Researcher: The target is a retrotransposon gag domain-containing protein from Rossellomorea marisflavi.

Target sequence: MRTIKGAALIGEFNILLREMRQKLNEANIDEYVRKFERLYKRLGKFNRKNKDARFKAGFVKAEEGTGRVIDFLKGPGDPAVYKEALEMLKKAVELMPGDKT

Starting antibody Fv, numbered sequentially along each chain: VH: EVQLQESGPSLVKPSQTLSLTCSVTGDSIEYLIWSWIRKFPGNKLEYMGYIYNEENKGYHPSLKSRISITRDTSKNQYYLQLNSVTTEDTATYYCASEFFGVWGAGTTVTVSS VL: DIVLTQSPATLSVTPGDSVSLSCRASQSISNKLHWYQQKSHESPRLLIKYATQSLSGIPSRFSGSGSGTDFTLSINSVETEDFGMYFCQQAYTMPLTFGGGTKLEIK

In silico complex, binder last:
């Protein structure tokens, strides 16, 4: 089902962000840019095809948050951008109906 | 705007521990990578290490046995501890955000008897 | 460790001159080189990241070029506030390393 795939992609965002917290350093930034870019592309493809309005807000917010992480990693490293990305992940999870409770 | 300021002793005796504090204002340290860098007499820069969080720290291999970097998010501060110092540790010490290009003003530490 | 060799060590110029500062790496570092400026009694300032990417607020007279082992910071029409030290730094592998610096001074 498409909603199961969307929830899995939000789960991947959360897992990748935790991995980044554990392993990111100045020498591996481009590795994480590539990982988040792949996830961003998959979220974008999923969101263009998603027909379920109940989950759309959550999936769109996850795509936006993934894009903001990429902006942070590729840009000047603005802490406000990173904070926005974290808030977007939190919002994406909040907007998902389901068993995350 | 993010600002960093180093504080600590300007003189430390050989064999003692150098302890420095970086105070960060304008943003939280909780989610960002923070570094210590030192500049020796003669303008040589050395990257000493970083802290991202308690599970993700990295140290220069030549310092690994005597360096510790920690943080206190409630005070918005992070710290350098360098054990068993010698006169070769005399330098200006900077705290810096690796990704943000913001450096503290620097604090000069002399290691002398 | 990756050694970064900056040349010249000192560059004496008159305001209005255009200059190029060299940084050479002991092995290929792709585009993972950053440039910093440090004026007297100031902290370092990041100018260029990833060899060519200027930071917001950096004057357009500063530009970076190169990849692999040879990198250049160019300053088109030096201004009086540009005098000071310039450092390159690699972010290809740990430990991160800096070049020895180039001092840009008034003739």
């Amino acid at each position: 089902m498409r909603t199961i795939k969307g929830a899995a992609l939000i789960g991947e965002f959360n897992i990748l962000l935790r991995e980044m917290r554990q392993k990111l350093n100045e020498a591996n930034i481009d590795e994480y840019v590539r990982k988040f870019e792949r996830l961003y592309k998959r979220l974008g493809k999923f969101n263009r095809k998603n027909k379920d309005a109940r989950f759309k807000a959550g999936f769109v917010k996850a795509e936006e948050g993934t894009g903001r992480v990429i902006d942070f990693l590729k840009g000047p490293g603005d802490p406000a951008v990173y904070k926005e990305a974290l808030e977007m992940l939190k919002k994406a999870v909040e907007l998902m109906p389901g068993d995350k409770t | 705007e993010v600002q960093l300021q180093e504080s600590g002793p300007s003189l430390v005796k050989p064999s003692q521990t150098l302890s420095l504090t970086c105070s960060v204002t304008g943003d939280s340290i909780e989610y960002l990578i923070w570094s210590w860098i030192r500049k020796f007499p003669g303008n040589k820069l050395e990257y000493m290490g970083y802290i991202y969080n308690e599970e993700n720290k990295g140290y220069h291999p030549s310092l690994k046995s005597r360096i510790s970097i920690t943080r206190d998010t409630s005070k918005n501060q992070y710290y350098l501890q360098l054990n068993s110092v010698t006169t070769e540790d005399t330098a200006t010490y900077y705290c810096a955000s690796e990704f943000f290009g913001v450096w503290g003003a620097g604090t000069t530490v002399t290691v002398s008897s | 460790d990756i050694v970064l060799t900056q040349s010249p060590a000192t560059l004496s110029v008159t305001p209005g001159d255009s200059v190029s500062l060299s940084c050479r790496a002991s092995q290929s570092i792709s585009n993972k080189l950053h440039w910093y400026q440090q004026k007297s009694h100031e902290s370092p300032r990041l100018l260029i990241k990833y060899a060519t990417q200027s930071l917001s607020g950096i004057p357009s007279r500063f530009s970076g070029s190169g990849s692999g082992t040879d990198f250049t910071l160019s300053i088109n029409s030096v201004e009086t506030e540009d005098f000071g030290m310039y450092f390159c730094q690699q972010a290809y592998t740990m430990p991160l390393t800096f070049g020895g610096g180039t001092k840009l001074e008034i003739k």

Modeller: Every structure and outcome here is computed, coming from a prediction of the interface rather than a measurement.

Researcher: The first variant combines heavy I33Y and N53D. Ile33, in CDR-H1, rests against the target's Leu24 and Asn25, while Asn53, in CDR-H2, hydrogen-bonds to its Arg21 backbone. Which binds more strongly, this or the starting design?

Modeller: The starting design is predicted to. The variant has no reliable placement on the target. Tyrosine may crowd its neighbours, or aspartate may be unable to donate the hydrogen bond that asparagine can.

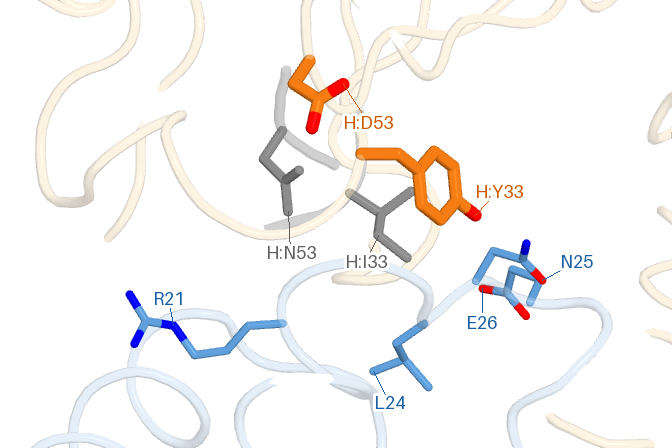
Heavy I33Y and N53D by target Arg21, Leu24, Asn25 and Glu26, with old side chains gray, new ones orange and target residues blue. Dashes in these pictures mark polar contacts in a single prediction; the description keeps to bonds found in a majority of the models.

Researcher: Now heavy I33Y comes with light M94V. Met94, in CDR-L3, lies against the target's Asn25 and Ala27. How does this variant bind?

Modeller: More weakly than the starting design, by prediction, and again its position is uncertain. The shared tyrosine may be too bulky among its present neighbours, though neither variant isolates it.

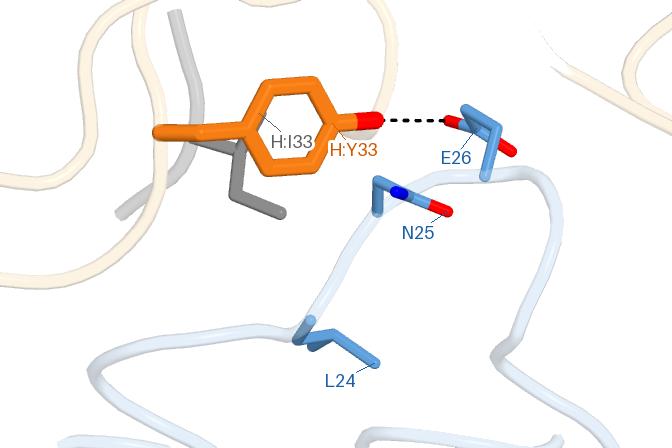
Heavy I33Y beside target Leu24, Asn25 and Glu26.

Researcher: How do you rate heavy F100L with G101S? Neither original CDR-H3 residue touches the target consistently.

Modeller: Most likely beneficial in the model, so this becomes the current lead. Leu100 only grazes the target's Glu26, Ser101 makes no lasting contact, and heavy Asp27 loses its salt bridge to target Lys83. The contacts don't explain the gain.

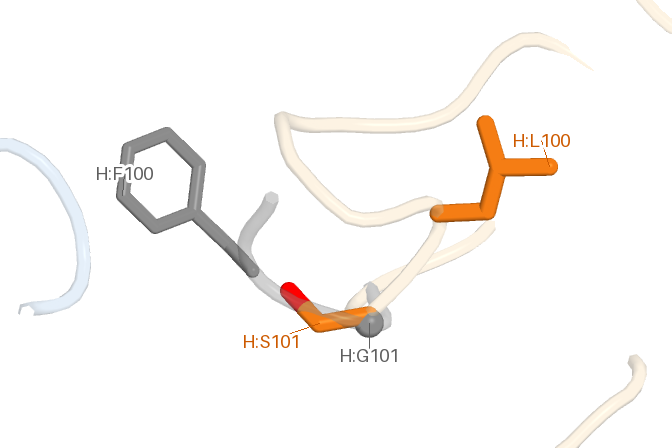
Heavy F100L and G101S, with the old binder overlaid on the new pose and no target residue near enough to draw.

Researcher: Take light Y92H and L96R, both in CDR-L3. Tyr92 brushes the target's Ala27, and Leu96 sits against its Glu26. How does this rank against the current lead?

Modeller: The current lead is predicted to bind far more strongly. No dependable pose emerges. Arginine might seem a natural partner for glutamate, but this spot may lack room for it, and the histidine could also contribute.

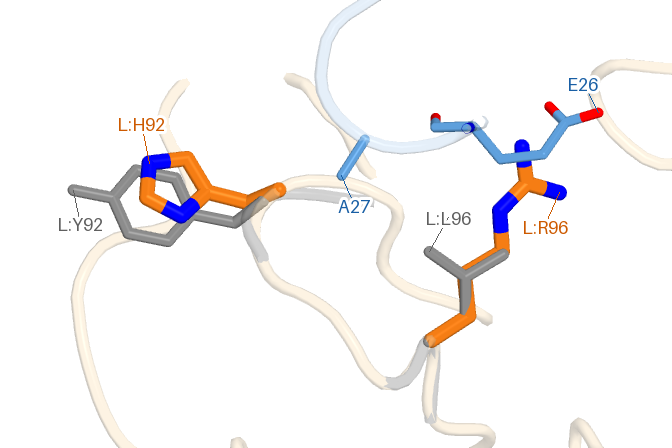
Light L96R and Y92H overlaid on the earlier pose, near target Glu26 and Ala27.

Researcher: In CDR-H1, heavy Ser28 contacts the target's Pro79 and heavy Ser35 just reaches its Glu26. How does a variant with S28A and S35W bind?

Modeller: Far more weakly than the current lead, the model suggests, with no clear docking position. Tryptophan is much larger than serine, so crowding near Glu26 is plausible, but its effect can't be separated from the alanine's.

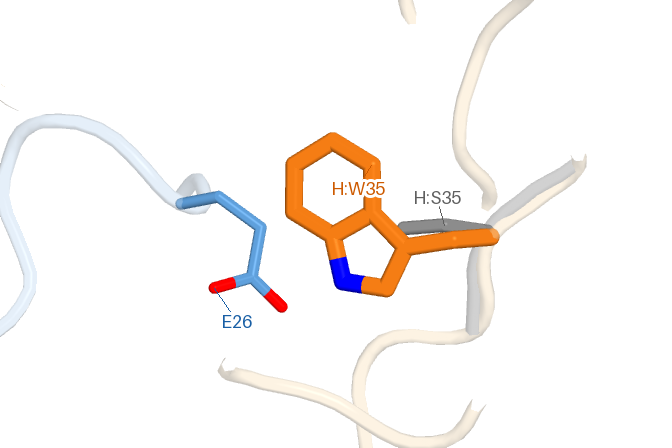
Heavy S35W overlaid on the earlier pose, near target Glu26.

Researcher: What about heavy S28L with Y31K? Ser28 meets the target's Pro79, and Tyr31, in the same loop, lies against its Phe72, Pro79 and Tyr82.

Modeller: Most likely harmful to predicted binding. The variant finds no convincing pose. Putting a charged, flexible lysine where an aromatic ring covers a hydrophobic patch may be costly, as may the extra bulk of leucine.

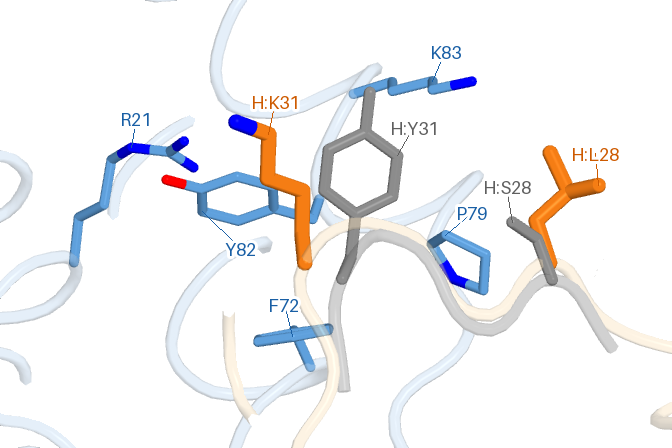
Heavy Y31K and S28L near target Arg21, Phe72, Pro79, Tyr82 and Lys83.

Researcher: Next come heavy Y50H and light L96F. Tyr50, in CDR-H2, leans on the target's Asn25, and Leu96 on its Glu26. Which is stronger, variant or current lead?

Modeller: The current lead, by a wide predicted margin. The variant's placement is unresolved. A smaller ring beside Asn25 and a larger one beside Glu26 could each spoil the fit around this target loop.

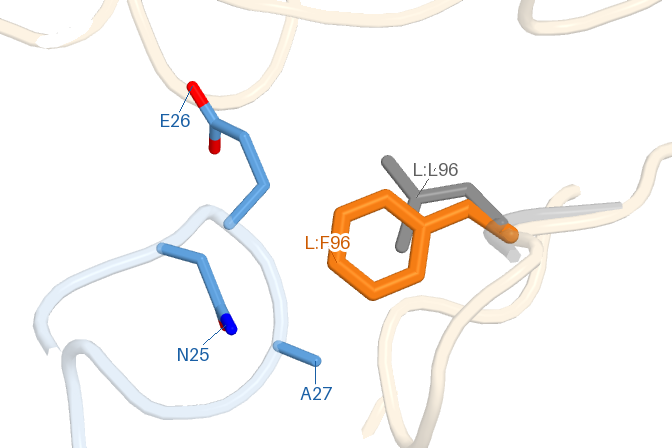
Light L96F overlaid on the earlier pose, near target Asn25, Glu26 and Ala27.

Researcher: Light M94D and L96M change the same region, where Met94 touches the target's Asn25 and Ala27 and Leu96 its Glu26. How does this variant compare?

Modeller: It is expected to bind far more weakly, and the model can't place it with confidence. Aspartate brings negative charge near Glu26, and methionine lacks leucine's compact, branched shape. Either could matter.

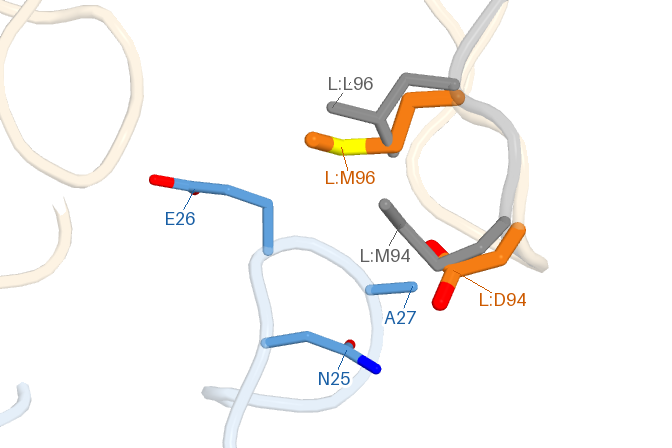
Light M94D and L96M overlaid on the earlier pose, near target Asn25, Glu26 and Ala27.

Researcher: How would you rate heavy L32F with E98N? Leu32, in CDR-H1, contacts the target's Phe72, and Glu98, in CDR-H3, its Ile29.

Modeller: Probably beneficial, according to the prediction, and both edits join the current lead. Phe32 spans the target's Phe72, Pro79 and Tyr82, while Asn98 nestles against its Gly77 and hydrogen-bonds to that backbone. A broader ring plausibly suits the hydrophobic patch, and a neutral amide the exposed loop, though their shares are unknown.

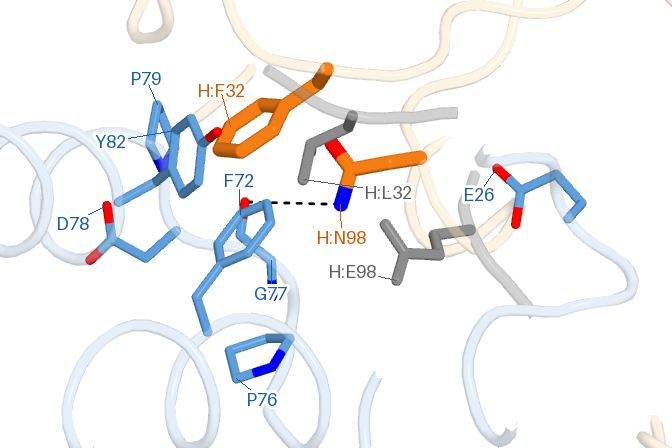
Heavy L32F and E98N among target residues including Phe72, Gly77, Pro79 and Tyr82.

Researcher: Now light K49L and M94V. Lys49, a framework residue, hydrogen-bonds to the target backbone at Lys74 and Gly75, and Met94 still lies against the target's Asn25 and Ala27. Which design ranks higher?

Modeller: The variant appears stronger in the prediction and becomes the current lead. Leu49 only skims the target's Lys74, Gly75 and Pro76, and Val94 its Asn25 and Ala27. Heavy Phe99 and Ser101 gain contact with target Gly75 and Pro76 respectively, although heavy Asn56 loses a hydrogen bond to target Gln22 and light Lys32 its packing against target Asp30. Removing a charge near Lys74 may let that loop settle against CDR-H3.

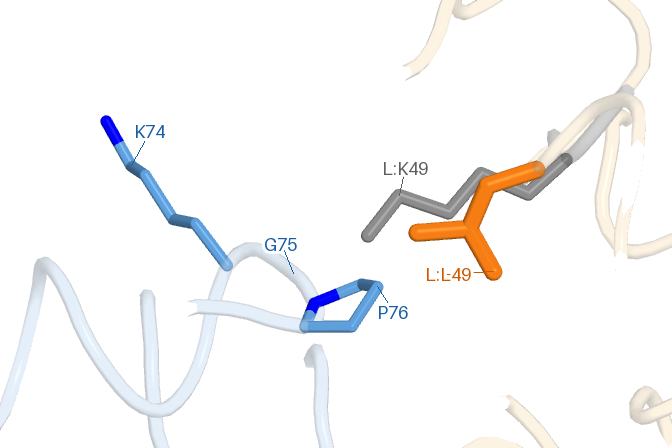
Light K49L beside target Lys74, Gly75 and Pro76.

Researcher: Heavy Asp27, in CDR-H1, touches the target's Pro79, and light Ala91, in CDR-L3, lightly meets its Glu26 and Ala27. How does binding change with heavy D27V and light A91M?

Modeller: It is modelled as weaker than the current lead's. Val27 keeps the Pro79 contact. Met91 presses against Glu26, which gains a hydrogen bond from heavy Tyr47 but loses one from the backbone of heavy Phe99. The longer methionine may push that glutamate into a less favourable arrangement.

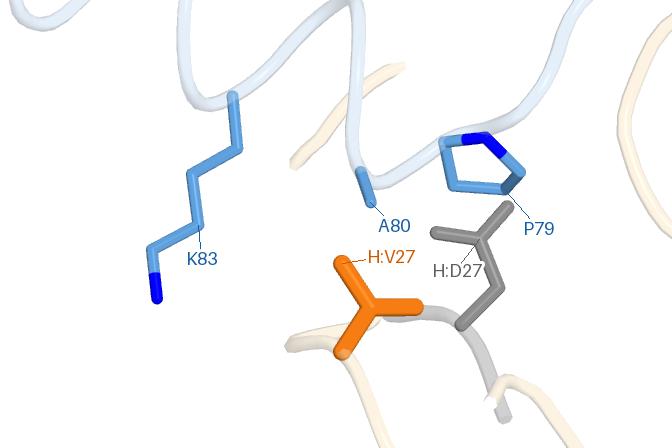
Heavy D27V near target Pro79, Ala80 and Lys83.

Researcher: Rate heavy I33Y with Y52S. Ile33 now contacts the target's Leu24, Asn25 and Glu26, and Tyr52, in CDR-H2, covers its Arg21 and Leu24.

Modeller: Most likely beneficial to computed binding, making this the current lead. Tyr33 keeps those contacts and adds a hydrogen bond to Glu26, while Ser52 hydrogen-bonds to the Leu24 backbone. The pose shifts: heavy Tyr31 leaves the target's Tyr82 and Leu86 for Arg21, which heavy Phe32 also engages. Shrinking residue 52 may make room for a tyrosine that the earlier variants couldn't accommodate, although other positions have changed since then too.

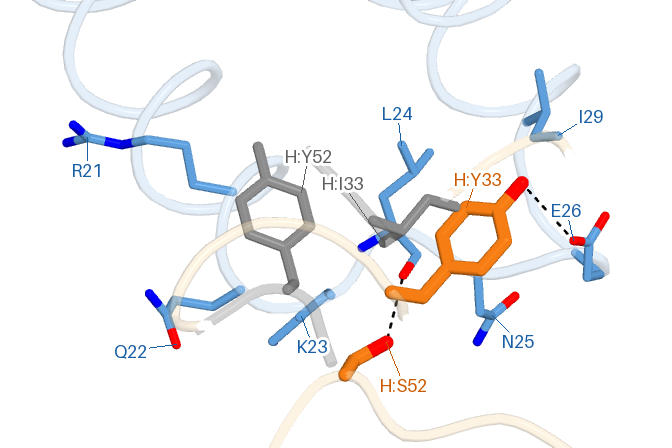
Heavy I33Y and Y52S along target Arg21 to Glu26, with Ile29 nearby.

Researcher: Next is heavy E30D with light L49K. Glu30, in CDR-H1, grazes the target's Arg21 and Gln22, and Leu49 now rests on its Gly75 and Pro76. Which binds more strongly?

Modeller: The current lead, as modelled. Asp30 forms a salt bridge with Arg21, and Lys49 hydrogen-bonds to the target backbone at Leu73 and Gly75. But target Lys74 loses its contact with light Tyr50 and its backbone hydrogen bond with light Gln53. The new polar bonds may not repay that disruption.

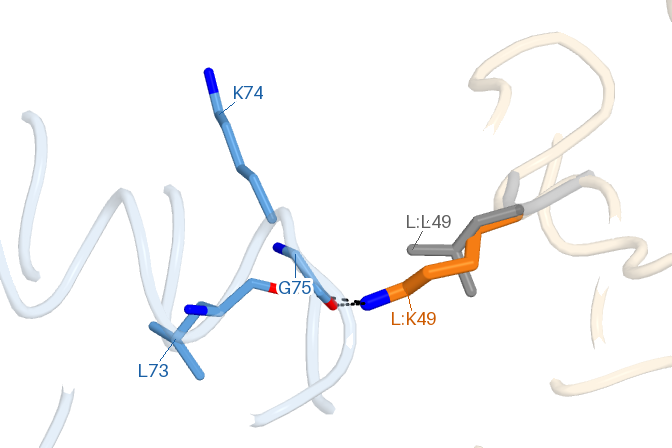
Light L49K near target Leu73, Lys74 and Gly75, with the old binder overlaid on the new pose.

Researcher: Suppose light L49K comes with light Y92V. Leu49 has the same contacts, and Tyr92 no longer has any consistent ones. How does that variant bind?

Modeller: Far more weakly than the current lead, in the prediction. Lys49 touches the target's Pro76, and Val92 makes no stable contact. Light Gln53 again loses its bond to target Lys74, and heavy Tyr47 replaces heavy Tyr33 in bonding to target Glu26. The lysine may unsettle the interface, while Tyr92 could matter indirectly by shaping CDR-L3.

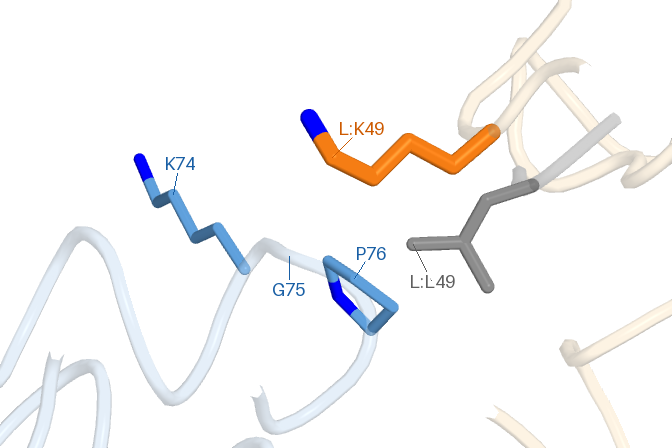
Light L49K near target Lys74, Gly75 and Pro76.

Researcher: And light L49K with heavy N53D? Leu49 covers the target's Gly75 and Pro76, and Asn53 now hydrogen-bonds to its Gln22 backbone.

Modeller: Most likely very harmful to predicted binding. Asp53 merely brushes Gln22, consistent with losing a hydrogen-bond donor, and Lys49 touches Pro76. Heavy Tyr33 and light Gln53 again lose their bonds to the target. Every return to lysine costs that Gln53 bond, suggesting leucine suits position 49 better, though it is never changed alone.

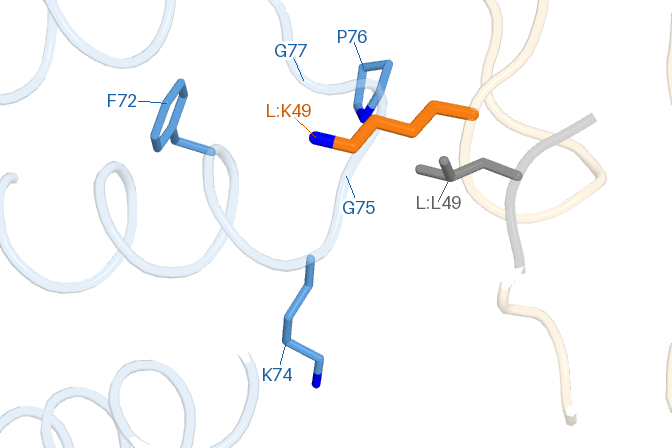
Light L49K near target Phe72 and Lys74 to Gly77.

Researcher: Consider heavy D27P with light L96F. Asp27 lies against the target's Pro79, and Leu96 against its Glu26. How does this rank?

Modeller: The current lead is predicted to be stronger and stays. Pro27 has no lasting target contact. Phe96 still meets Glu26, which gains a hydrogen bond from heavy Tyr47, but heavy Phe99 loses touch with target Leu24. Proline may constrain CDR-H1, or the larger ring may displace the target loop.

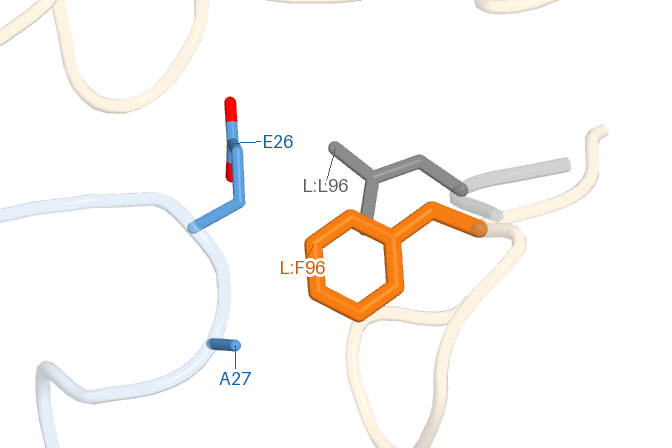
Light L96F beside target Glu26 and Ala27.

Researcher: Which design is best overall?

Modeller: The current lead, carrying heavy L32F, I33Y, Y52S, E98N, F100L and G101S, with light K49L and M94V. It is predicted to bind far better than the starting design, and its interface is modelled with confidence.

Its sequence: VH: EVQLQESGPSLVKPSQTLSLTCSVTGDSIEYFYWSWIRKFPGNKLEYMGYISNEENKGYHPSLKSRISITRDTSKNQYYLQLNSVTTEDTATYYCASNFLSVWGAGTTVTVSS VL: DIVLTQSPATLSVTPGDSVSLSCRASQSISNKLHWYQQKSHESPRLLILYATQSLSGIPSRFSGSGSGTDFTLSINSVETEDFGMYFCQQAYTVPLTFGGGTKLEIK

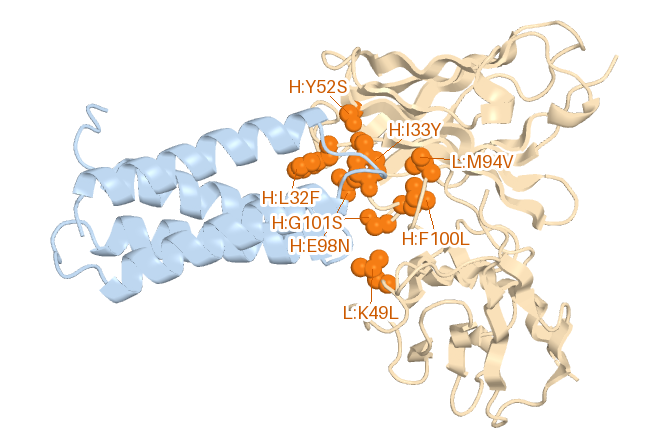
The final complex, with the target pale blue, the binder pale orange and side chains differing from the start as orange spheres.

Researcher: What does this target want from a binder?

Modeller: The predictions favour aromatic rings on its hydrophobic surface. Heavy Phe32 covers the target's Met20, Arg21, Leu24, Phe72 and Tyr82, while heavy Phe99 covers its Leu24, Ile29, Phe72, Leu73, Pro76 and Gly77.

Along the target's Gln22 to Glu26, they favour neutral hydrogen-bonding side chains. Heavy Ser52, Asn53 and Asn56 bond to the backbone, heavy Tyr50 to Asn25, and heavy Tyr33 to Glu26. At the target's Lys74 to Pro76, they favour uncharged partners: light Leu49, Tyr50, Gln53 and Leu55, and heavy Ser101. Light Lys32 adds a salt bridge to target Asp30.

The predictions argue against lysine at light 49, aspartate at heavy 53, and tyrosine at heavy 33 while heavy 52 stays bulky. They also discourage replacing light Leu96, or adding bulk near target Glu26 at heavy 35 or light 91. Because the edits come in pairs, each of these warnings remains an inference.